# Side-chain replacements in a minibinder against a Ralstonia YCII-related protein

The helical site on this YCII-related domain-containing protein from Ralstonia poses a mixed chemical problem. Small nonpolar side chains lie among arginines, histidines and a glutamate, so a binder has to cover a hydrophobic surface while accommodating the polar groups around it.

Target sequence: MLYLILFTYRAPLDVLDRVLPAHRAHLQAHYASGHFLMSGPFFPREGGGILARGESREAIEAIVARDPFVVEQLVEARVIAWAPNRRLDEVPQAWLPEAAASTRTDEDAAARPLS

Starting minibinder, 71 residues: GVEFTPKQQDAWDDAVLYSEAVDDLEDLEGVFEFELRIVPDLSPEKRAAFEALRREQFAEVRRRQAERAAR

In silico complex, binder last:
Amino acid sequence: MLYLILFTYRAPLDVLDRVLPAHRAHLQAHYASGHFLMSGPFFPREGGGILARGESREAIEAIVARDPFVVEQLVEARVIAWAPNRRLDEVPQAWLPEAAASTRTDEDAAARPLS
Amino acid sequence: GVEFTPKQQDAWDDAVLYSEAVDDLEDLEGVFEFELRIVPDLSPEKRAAFEALRREQFAEVRRRQAERAAR
Repeated sequence: MLYLILFTYRAPLDVLDRVLPAHRAHLQAHYASGHFLMSGPFFPREGGGILARGESREAIEAIVARDPFVVEQLVEARVIAWAPNRRLDEVPQAWLPEAAASTRTDEDAAARPLS
Repeated sequence: GVEFTPKQQDAWDDAVLYSEAVDDLEDLEGVFEFELRIVPDLSPEKRAAFEALRREQFAEVRRRQAERAAR
């Protein structure tokens, strides 16, 4: 299970930019713990996203509640549980939270298309 | 030591967590500006504890940067 964390900005960009250093530190702490996989602003810059993994929606929501952007009420945050069932081969399987969703067996390999 | 209320303890814990995660002095200063802005009811002694943590973490980031430059 992955989680999409979506921010909609509720404050002017100059206010967000003053808090941005603390927000980046929050992101870095959760990159270091392995909860965050990638993040960035939307284009146009009206919000942003974080792709995350964790034990539960509740665990991810607790992390989001501590984000300086959320603490200072500069954004509306939404957490969406997302279970990717298809990936391009270049996307790391280690990003998938459940082994069963990405585990291949010899039976899967043997079920190749008929020639 | 200094005893924090629950909200003060949250700000302290976040200051430690976030300041340990960054290698950029600008971001590090931003962490402490944020925490000192949001934390309620700091006595002078509690504020001094946050400032001492700030000084320690700035020294640590400078040390790590110096170690990387010496490679």

All structures and binding effects described here were predicted by computation, and none was measured experimentally. Each design was compared with the parent sequence, meaning the best one up to that point, and its replacements were carried forward only if it came out ahead.

## Helix 1 and target Arg66

The first design put proline in place of Asp10 and serine in place of Tyr18. Asp10 had formed a salt bridge and a backbone hydrogen bond with target Arg66. Tyr18 had rested on target Ala25 and His26, hydrogen bonding to His26 and the Arg66 backbone. The result was a large predicted loss, with no reliable binding pose. Helix distortion by proline and removal of the aromatic ring could each have contributed.

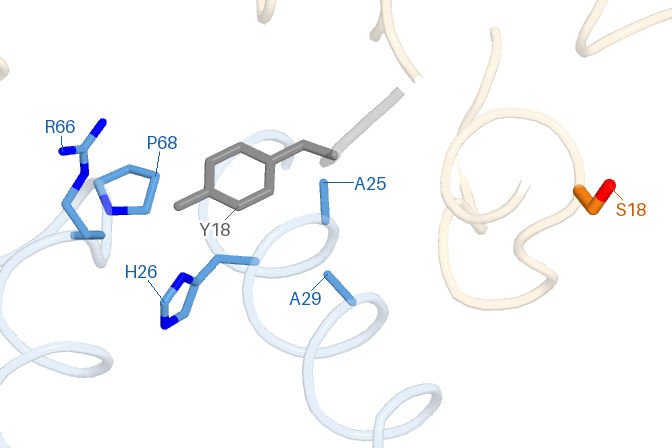
Serine (orange) in place of Tyr18 (gray), overlaid on the parent pose, with target Ala25, His26, Ala29, Arg66 and Pro68 in blue. The close-ups each come from a single predicted structure, whose polar contacts are dashed; the discussion ignores those that don't recur across predictions.

Lysine in place of Asp10 and asparagine in place of Asp14 changed both salt-bridge partners of target Arg66. This design came out behind in the prediction. Lys10 found no lasting contact, while Asn14 hydrogen bonded to Arg66. A neutral amide was probably an incomplete substitute for negative charge beside the arginine.

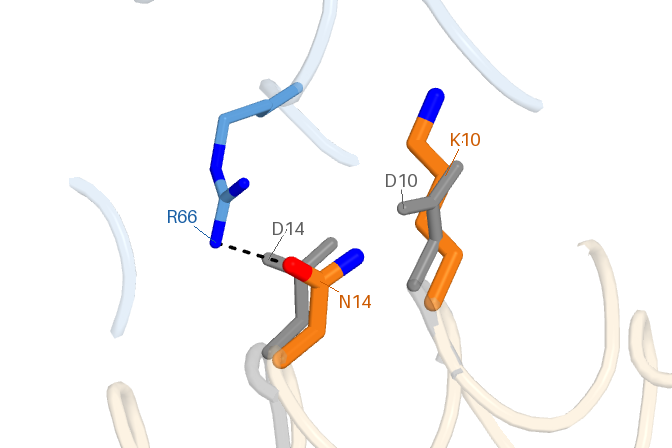
Lysine in place of Asp10 and asparagine in place of Asp14, with target Arg66.

## The central contacts and their surroundings

Leucine in place of Val39, in a loop, was paired with methionine in place of Gln57, in helix 3. Neither original residue had consistently touched the target. The pair gave a predicted gain and entered the parent sequence. The new side chains also stayed off the target, so direct contacts did not explain the result.

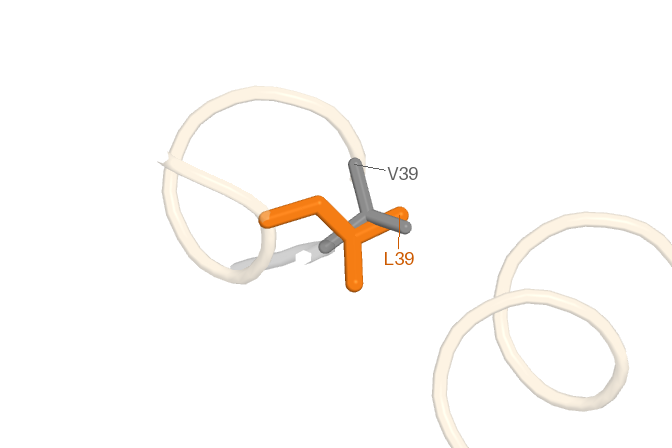
Leucine in place of Val39, with no target residue near enough to draw.

Leucine in place of Asp14 and serine in place of Tyr18 altered a salt-bridge partner of target Arg66 and the ring lying on target Ala25, His26 and Ala29. A large predicted loss followed, and the binder could not be placed with confidence. Both designs containing Ser18 had now fared similarly, which suggested a role for the tyrosine without isolating it.

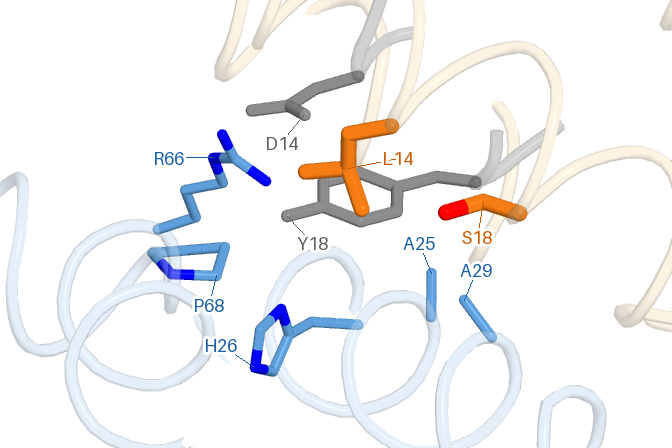
Leucine in place of Asp14 and serine in place of Tyr18, with target Ala25, His26, Ala29, Arg66 and Pro68.

The next design had methionine in place of Ala21, whose methyl group sat against target Gln28 and Ala29. It came out far behind in the prediction and yielded no dependable complex. The helices probably approached too closely here to admit a long side chain.

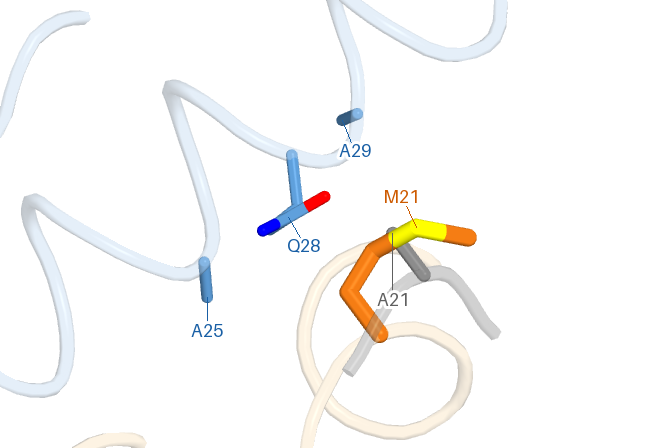
Methionine in place of Ala21, with target Ala25, Gln28 and Ala29.

In helix 2, glutamine was tried in place of Asp27, which lay against target Pro21 and formed a salt bridge with target Arg24. The outcome was a predicted loss. Gln27 still touched Pro21 but no longer engaged Arg24, suggesting that the charge pair had been useful.

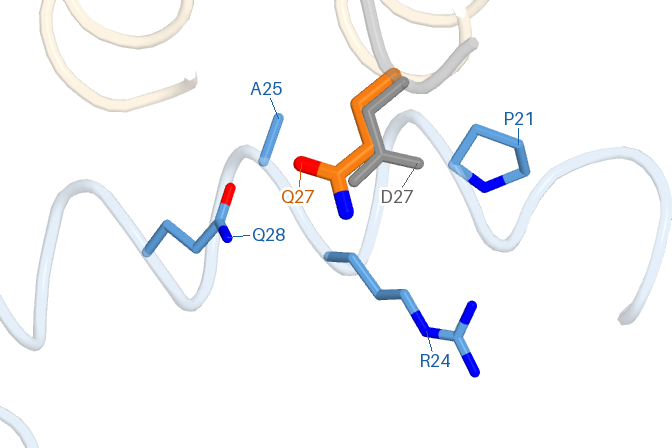
Glutamine in place of Asp27, with target Pro21, Arg24, Ala25 and Gln28.

Asparagine in place of Tyr18 changed only the residue that spanned target Ala25, His26, Ala29 and the Arg66 backbone. The predicted loss was large, and the binding pose became uncertain. Asparagine can form hydrogen bonds, but like serine it presumably lacked the reach and packing surface of tyrosine.

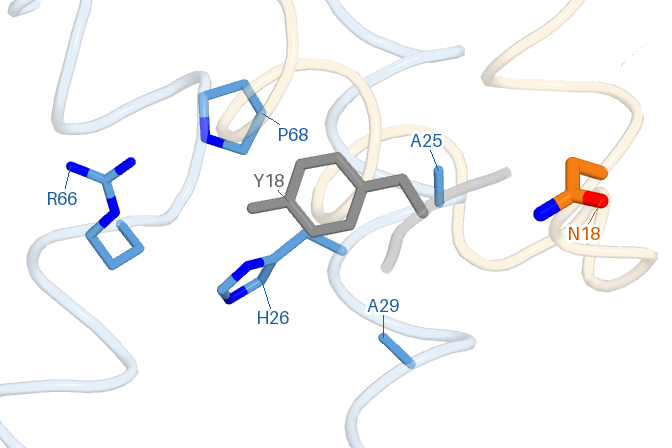
Asparagine in place of Tyr18, overlaid on the parent pose, with target Ala25, His26, Ala29, Arg66 and Pro68.

Glutamate in place of Gln8 added a negative charge at a helix 1 position with no regular target contact. The design came out ahead in the prediction and became the parent sequence. Glu8 had no steady partner on the target either, leaving the cause unclear.

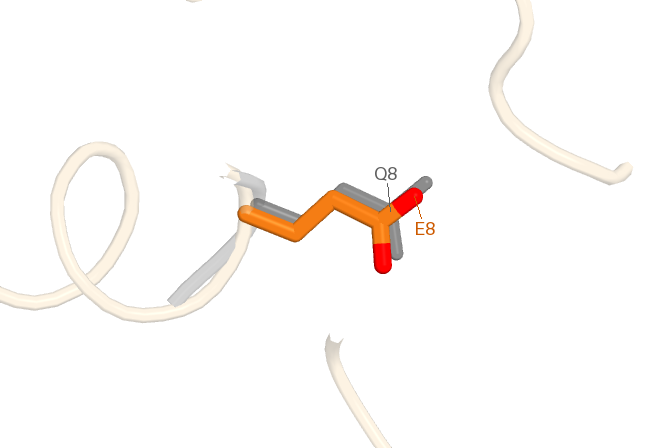
Glutamate in place of Gln8, with no target residue near enough to draw.

## The nonpolar faces of helices 1 and 2

One design combined alanine in place of Leu17 with alanine in place of Gly30. Leu17 had covered target Ala29, while Gly30 had only grazed target Pro21 and Ala22. The combination fell far behind in the prediction, without a well-defined pose. Lost packing at position 17, crowding at position 30, or both may have been responsible.

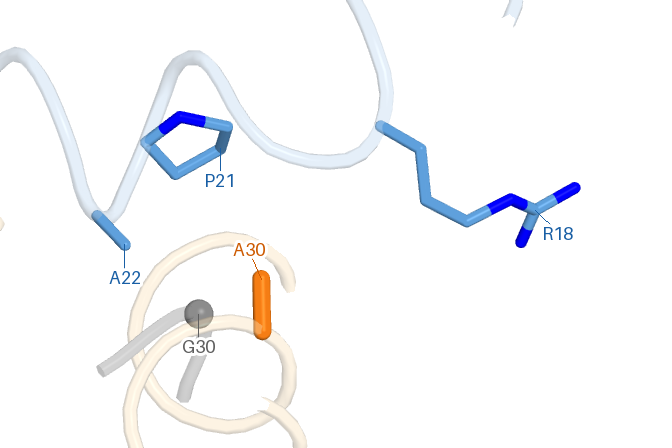
Alanine in place of Gly30, with target Arg18, Pro21 and Ala22.

Valine was then put in place of Phe34, whose ring lay among target Ala22, Pro68, Val71 and Glu72. This single replacement produced a large predicted loss, and no convincing arrangement of the chains emerged. Valine was probably too short to span a patch formed by two separate stretches of the target.

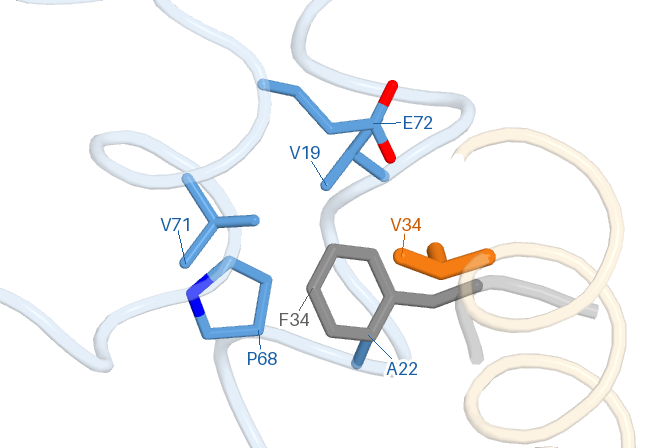
Valine in place of Phe34, with target Val19, Ala22, Pro68, Val71 and Glu72.

Methionine in place of Val31 lengthened a side chain that had lightly brushed target Ala22 and Ala25. In the prediction, it came out far behind. Met31 settled against Ala25, but binder Tyr18 lost its hydrogen bond to the target Arg66 backbone, and binder Ile38 lost contact with target Val71. The added bulk may have shifted the binder at the expense of these interactions.

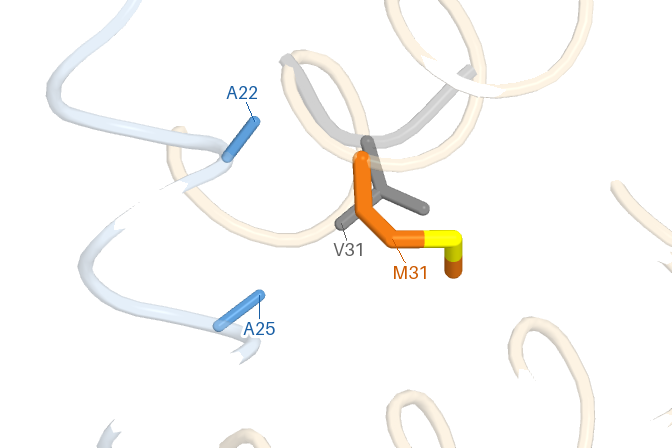
Methionine in place of Val31, with target Ala22 and Ala25.

Isoleucine in place of Leu17 came with phenylalanine in place of Ala21. Both original residues had touched target Ala29, and Ala21 also met target Gln28. The design showed a large predicted loss and could not be reliably positioned. Crowding at position 21 would agree with the methionine result there, although the branched isoleucine may also have mattered.

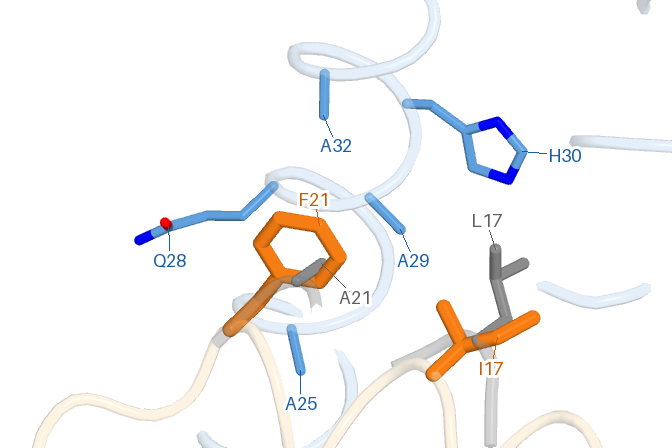
Isoleucine in place of Leu17 and phenylalanine in place of Ala21, with target Ala25, Gln28, Ala29, His30 and Ala32.

Serine in place of Val22, a loop residue resting on target Ala25, was combined with alanine in place of Gly30, at the fringe of target Pro21 and Ala22. A large predicted loss resulted, with the pose left unresolved. Both Ala30 designs thus fared poorly, but each also altered a nonpolar contact, so a need for glycine was not established.

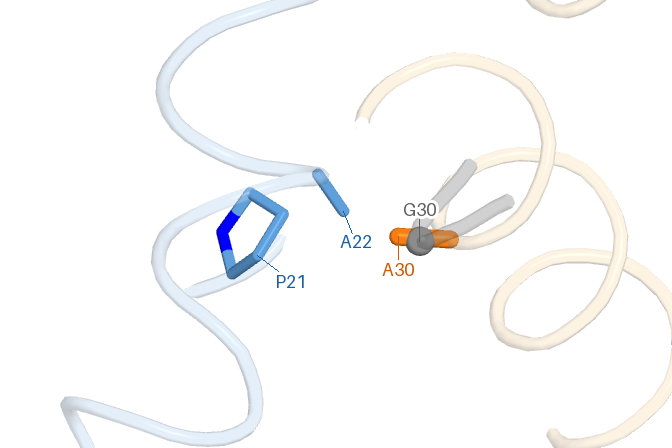
Alanine in place of Gly30, with target Pro21 and Ala22.

## Helix 2 and the charged rim

Alanine in place of Glu35 and asparagine in place of Val61 changed residues in helices 2 and 3 that had no persistent target contact. The pair brought a predicted gain, and both were retained in the parent sequence. Neither new residue engaged the target, but binder Glu26 now lay against target Pro21 and formed a salt bridge with target Arg24. An indirect adjustment of helix 2 was plausible, though it could not be assigned to either replacement.

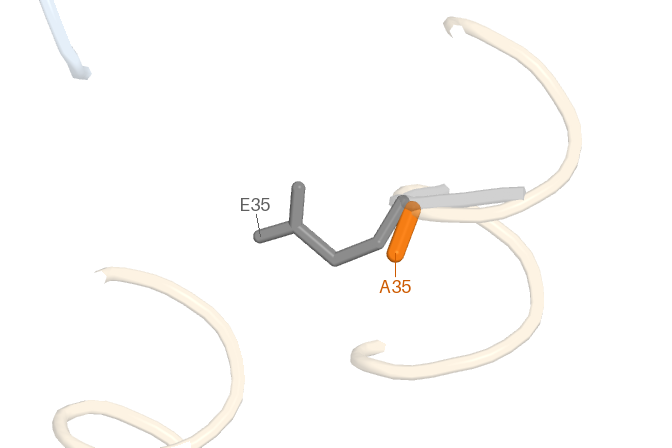
Alanine in place of Glu35, with no target residue near enough to draw.

Arginine in place of Ile38 introduced a charge where the binder had leaned on target Val71 and Glu72. This design came out behind in the prediction. Arg38 gave up that packing and sat near target Arg66. Lost nonpolar contact and charge repulsion probably outweighed the salt bridge and backbone hydrogen bond that binder Asp10 recovered with Arg66, both absent from the parent sequence by this stage.

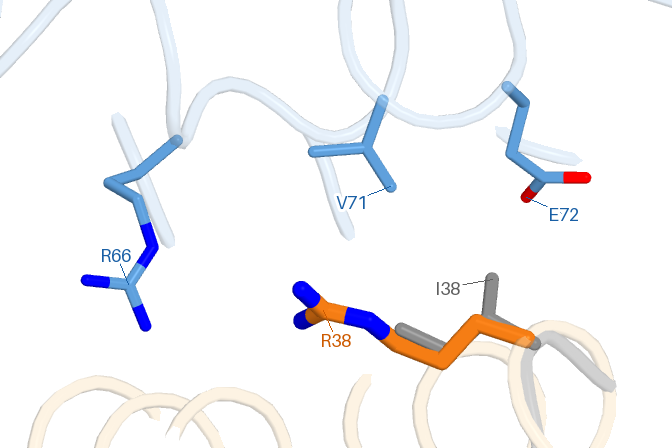
Arginine in place of Ile38, with target Arg66, Val71 and Glu72.

Lysine in place of Leu17 accompanied threonine in place of Arg37. Leu17 had contacted target Ala29, and Arg37 had formed a salt bridge with target Glu72 while lying near target Arg18. The predicted loss was large. Lys17 still reached Ala29 and binder Phe34 added contact with target Val19, but Thr37 scarcely met Glu72. The missing salt bridge was a likely contributor, although its effect was not separated from that of the lysine.

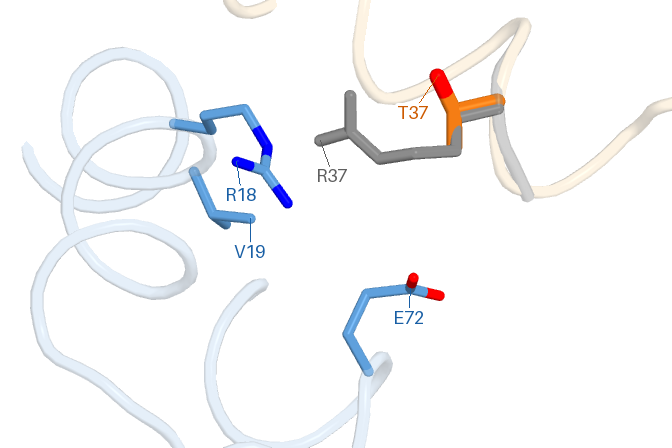
Threonine in place of Arg37, with target Arg18, Val19 and Glu72.

Glutamate in place of Asp27 and tyrosine in place of Phe34 changed a salt-bridge partner of target Arg24 and the ring against target Ala22, Pro68, Val71 and Glu72. The design was about level in the prediction, and the parent sequence was kept. Tyr34 preserved the ring's contacts. Glu27 touched target Pro21 and Arg24 without a salt bridge, and binder Glu26 lost its interactions with both. Position 34 appeared to tolerate either ring, although the contacts did not explain why losing the salt bridges cost so little.

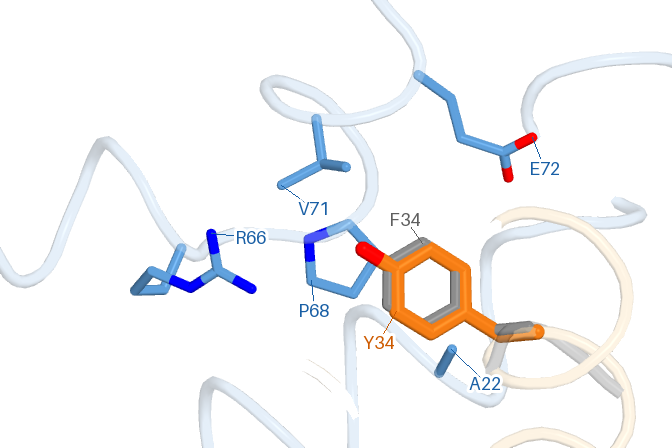
Tyrosine in place of Phe34, with target Ala22, Arg66, Pro68, Val71 and Glu72.

## The interface as a whole

The best design carried glutamate in place of Gln8, alanine in place of Glu35, leucine in place of Val39, methionine in place of Gln57 and asparagine in place of Val61. It came out far ahead of the start in the prediction, with a confidently modelled interface, although none of these residues steadily touched the target.

Final sequence: GVEFTPKEQDAWDDAVLYSEAVDDLEDLEGVFEFALRILPDLSPEKRAAFEALRREMFAENRRRQAERAAR

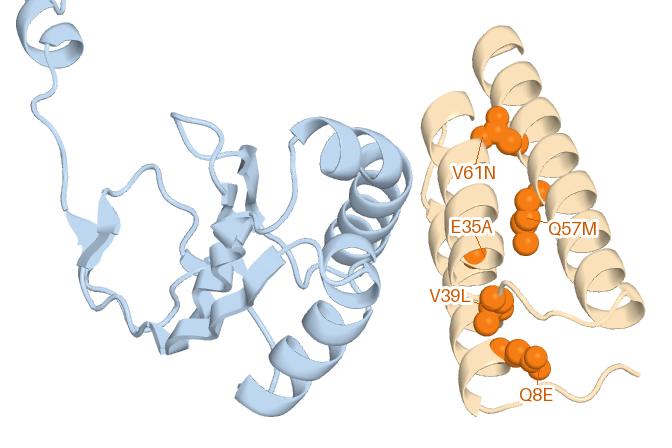
The final complex, with the target in pale blue, the binder in pale orange and side chains that differ from the start as orange spheres.

The predictions favored two aromatic anchors on the binder: Tyr18, hydrogen bonded to target His26 and the Arg66 backbone, and phenylalanine or possibly tyrosine at position 34, against target Ala22, Pro68, Val71 and Glu72. Around them, they favored compact Ala21 and Val31 and nonpolar Ile38. Support for keeping binder Leu17, Val22 and Gly30 came only from paired replacements.

At the rim, the preferred arrangement placed binder Asp10 and Asp14 beside target Arg66, binder Glu26 and Asp27 beside target Arg24, and binder Arg37 opposite target Glu72. The predictions disfavored shrinking either aromatic anchor, adding bulk at binder positions 21 or 31, and bringing positive charge near target Arg66.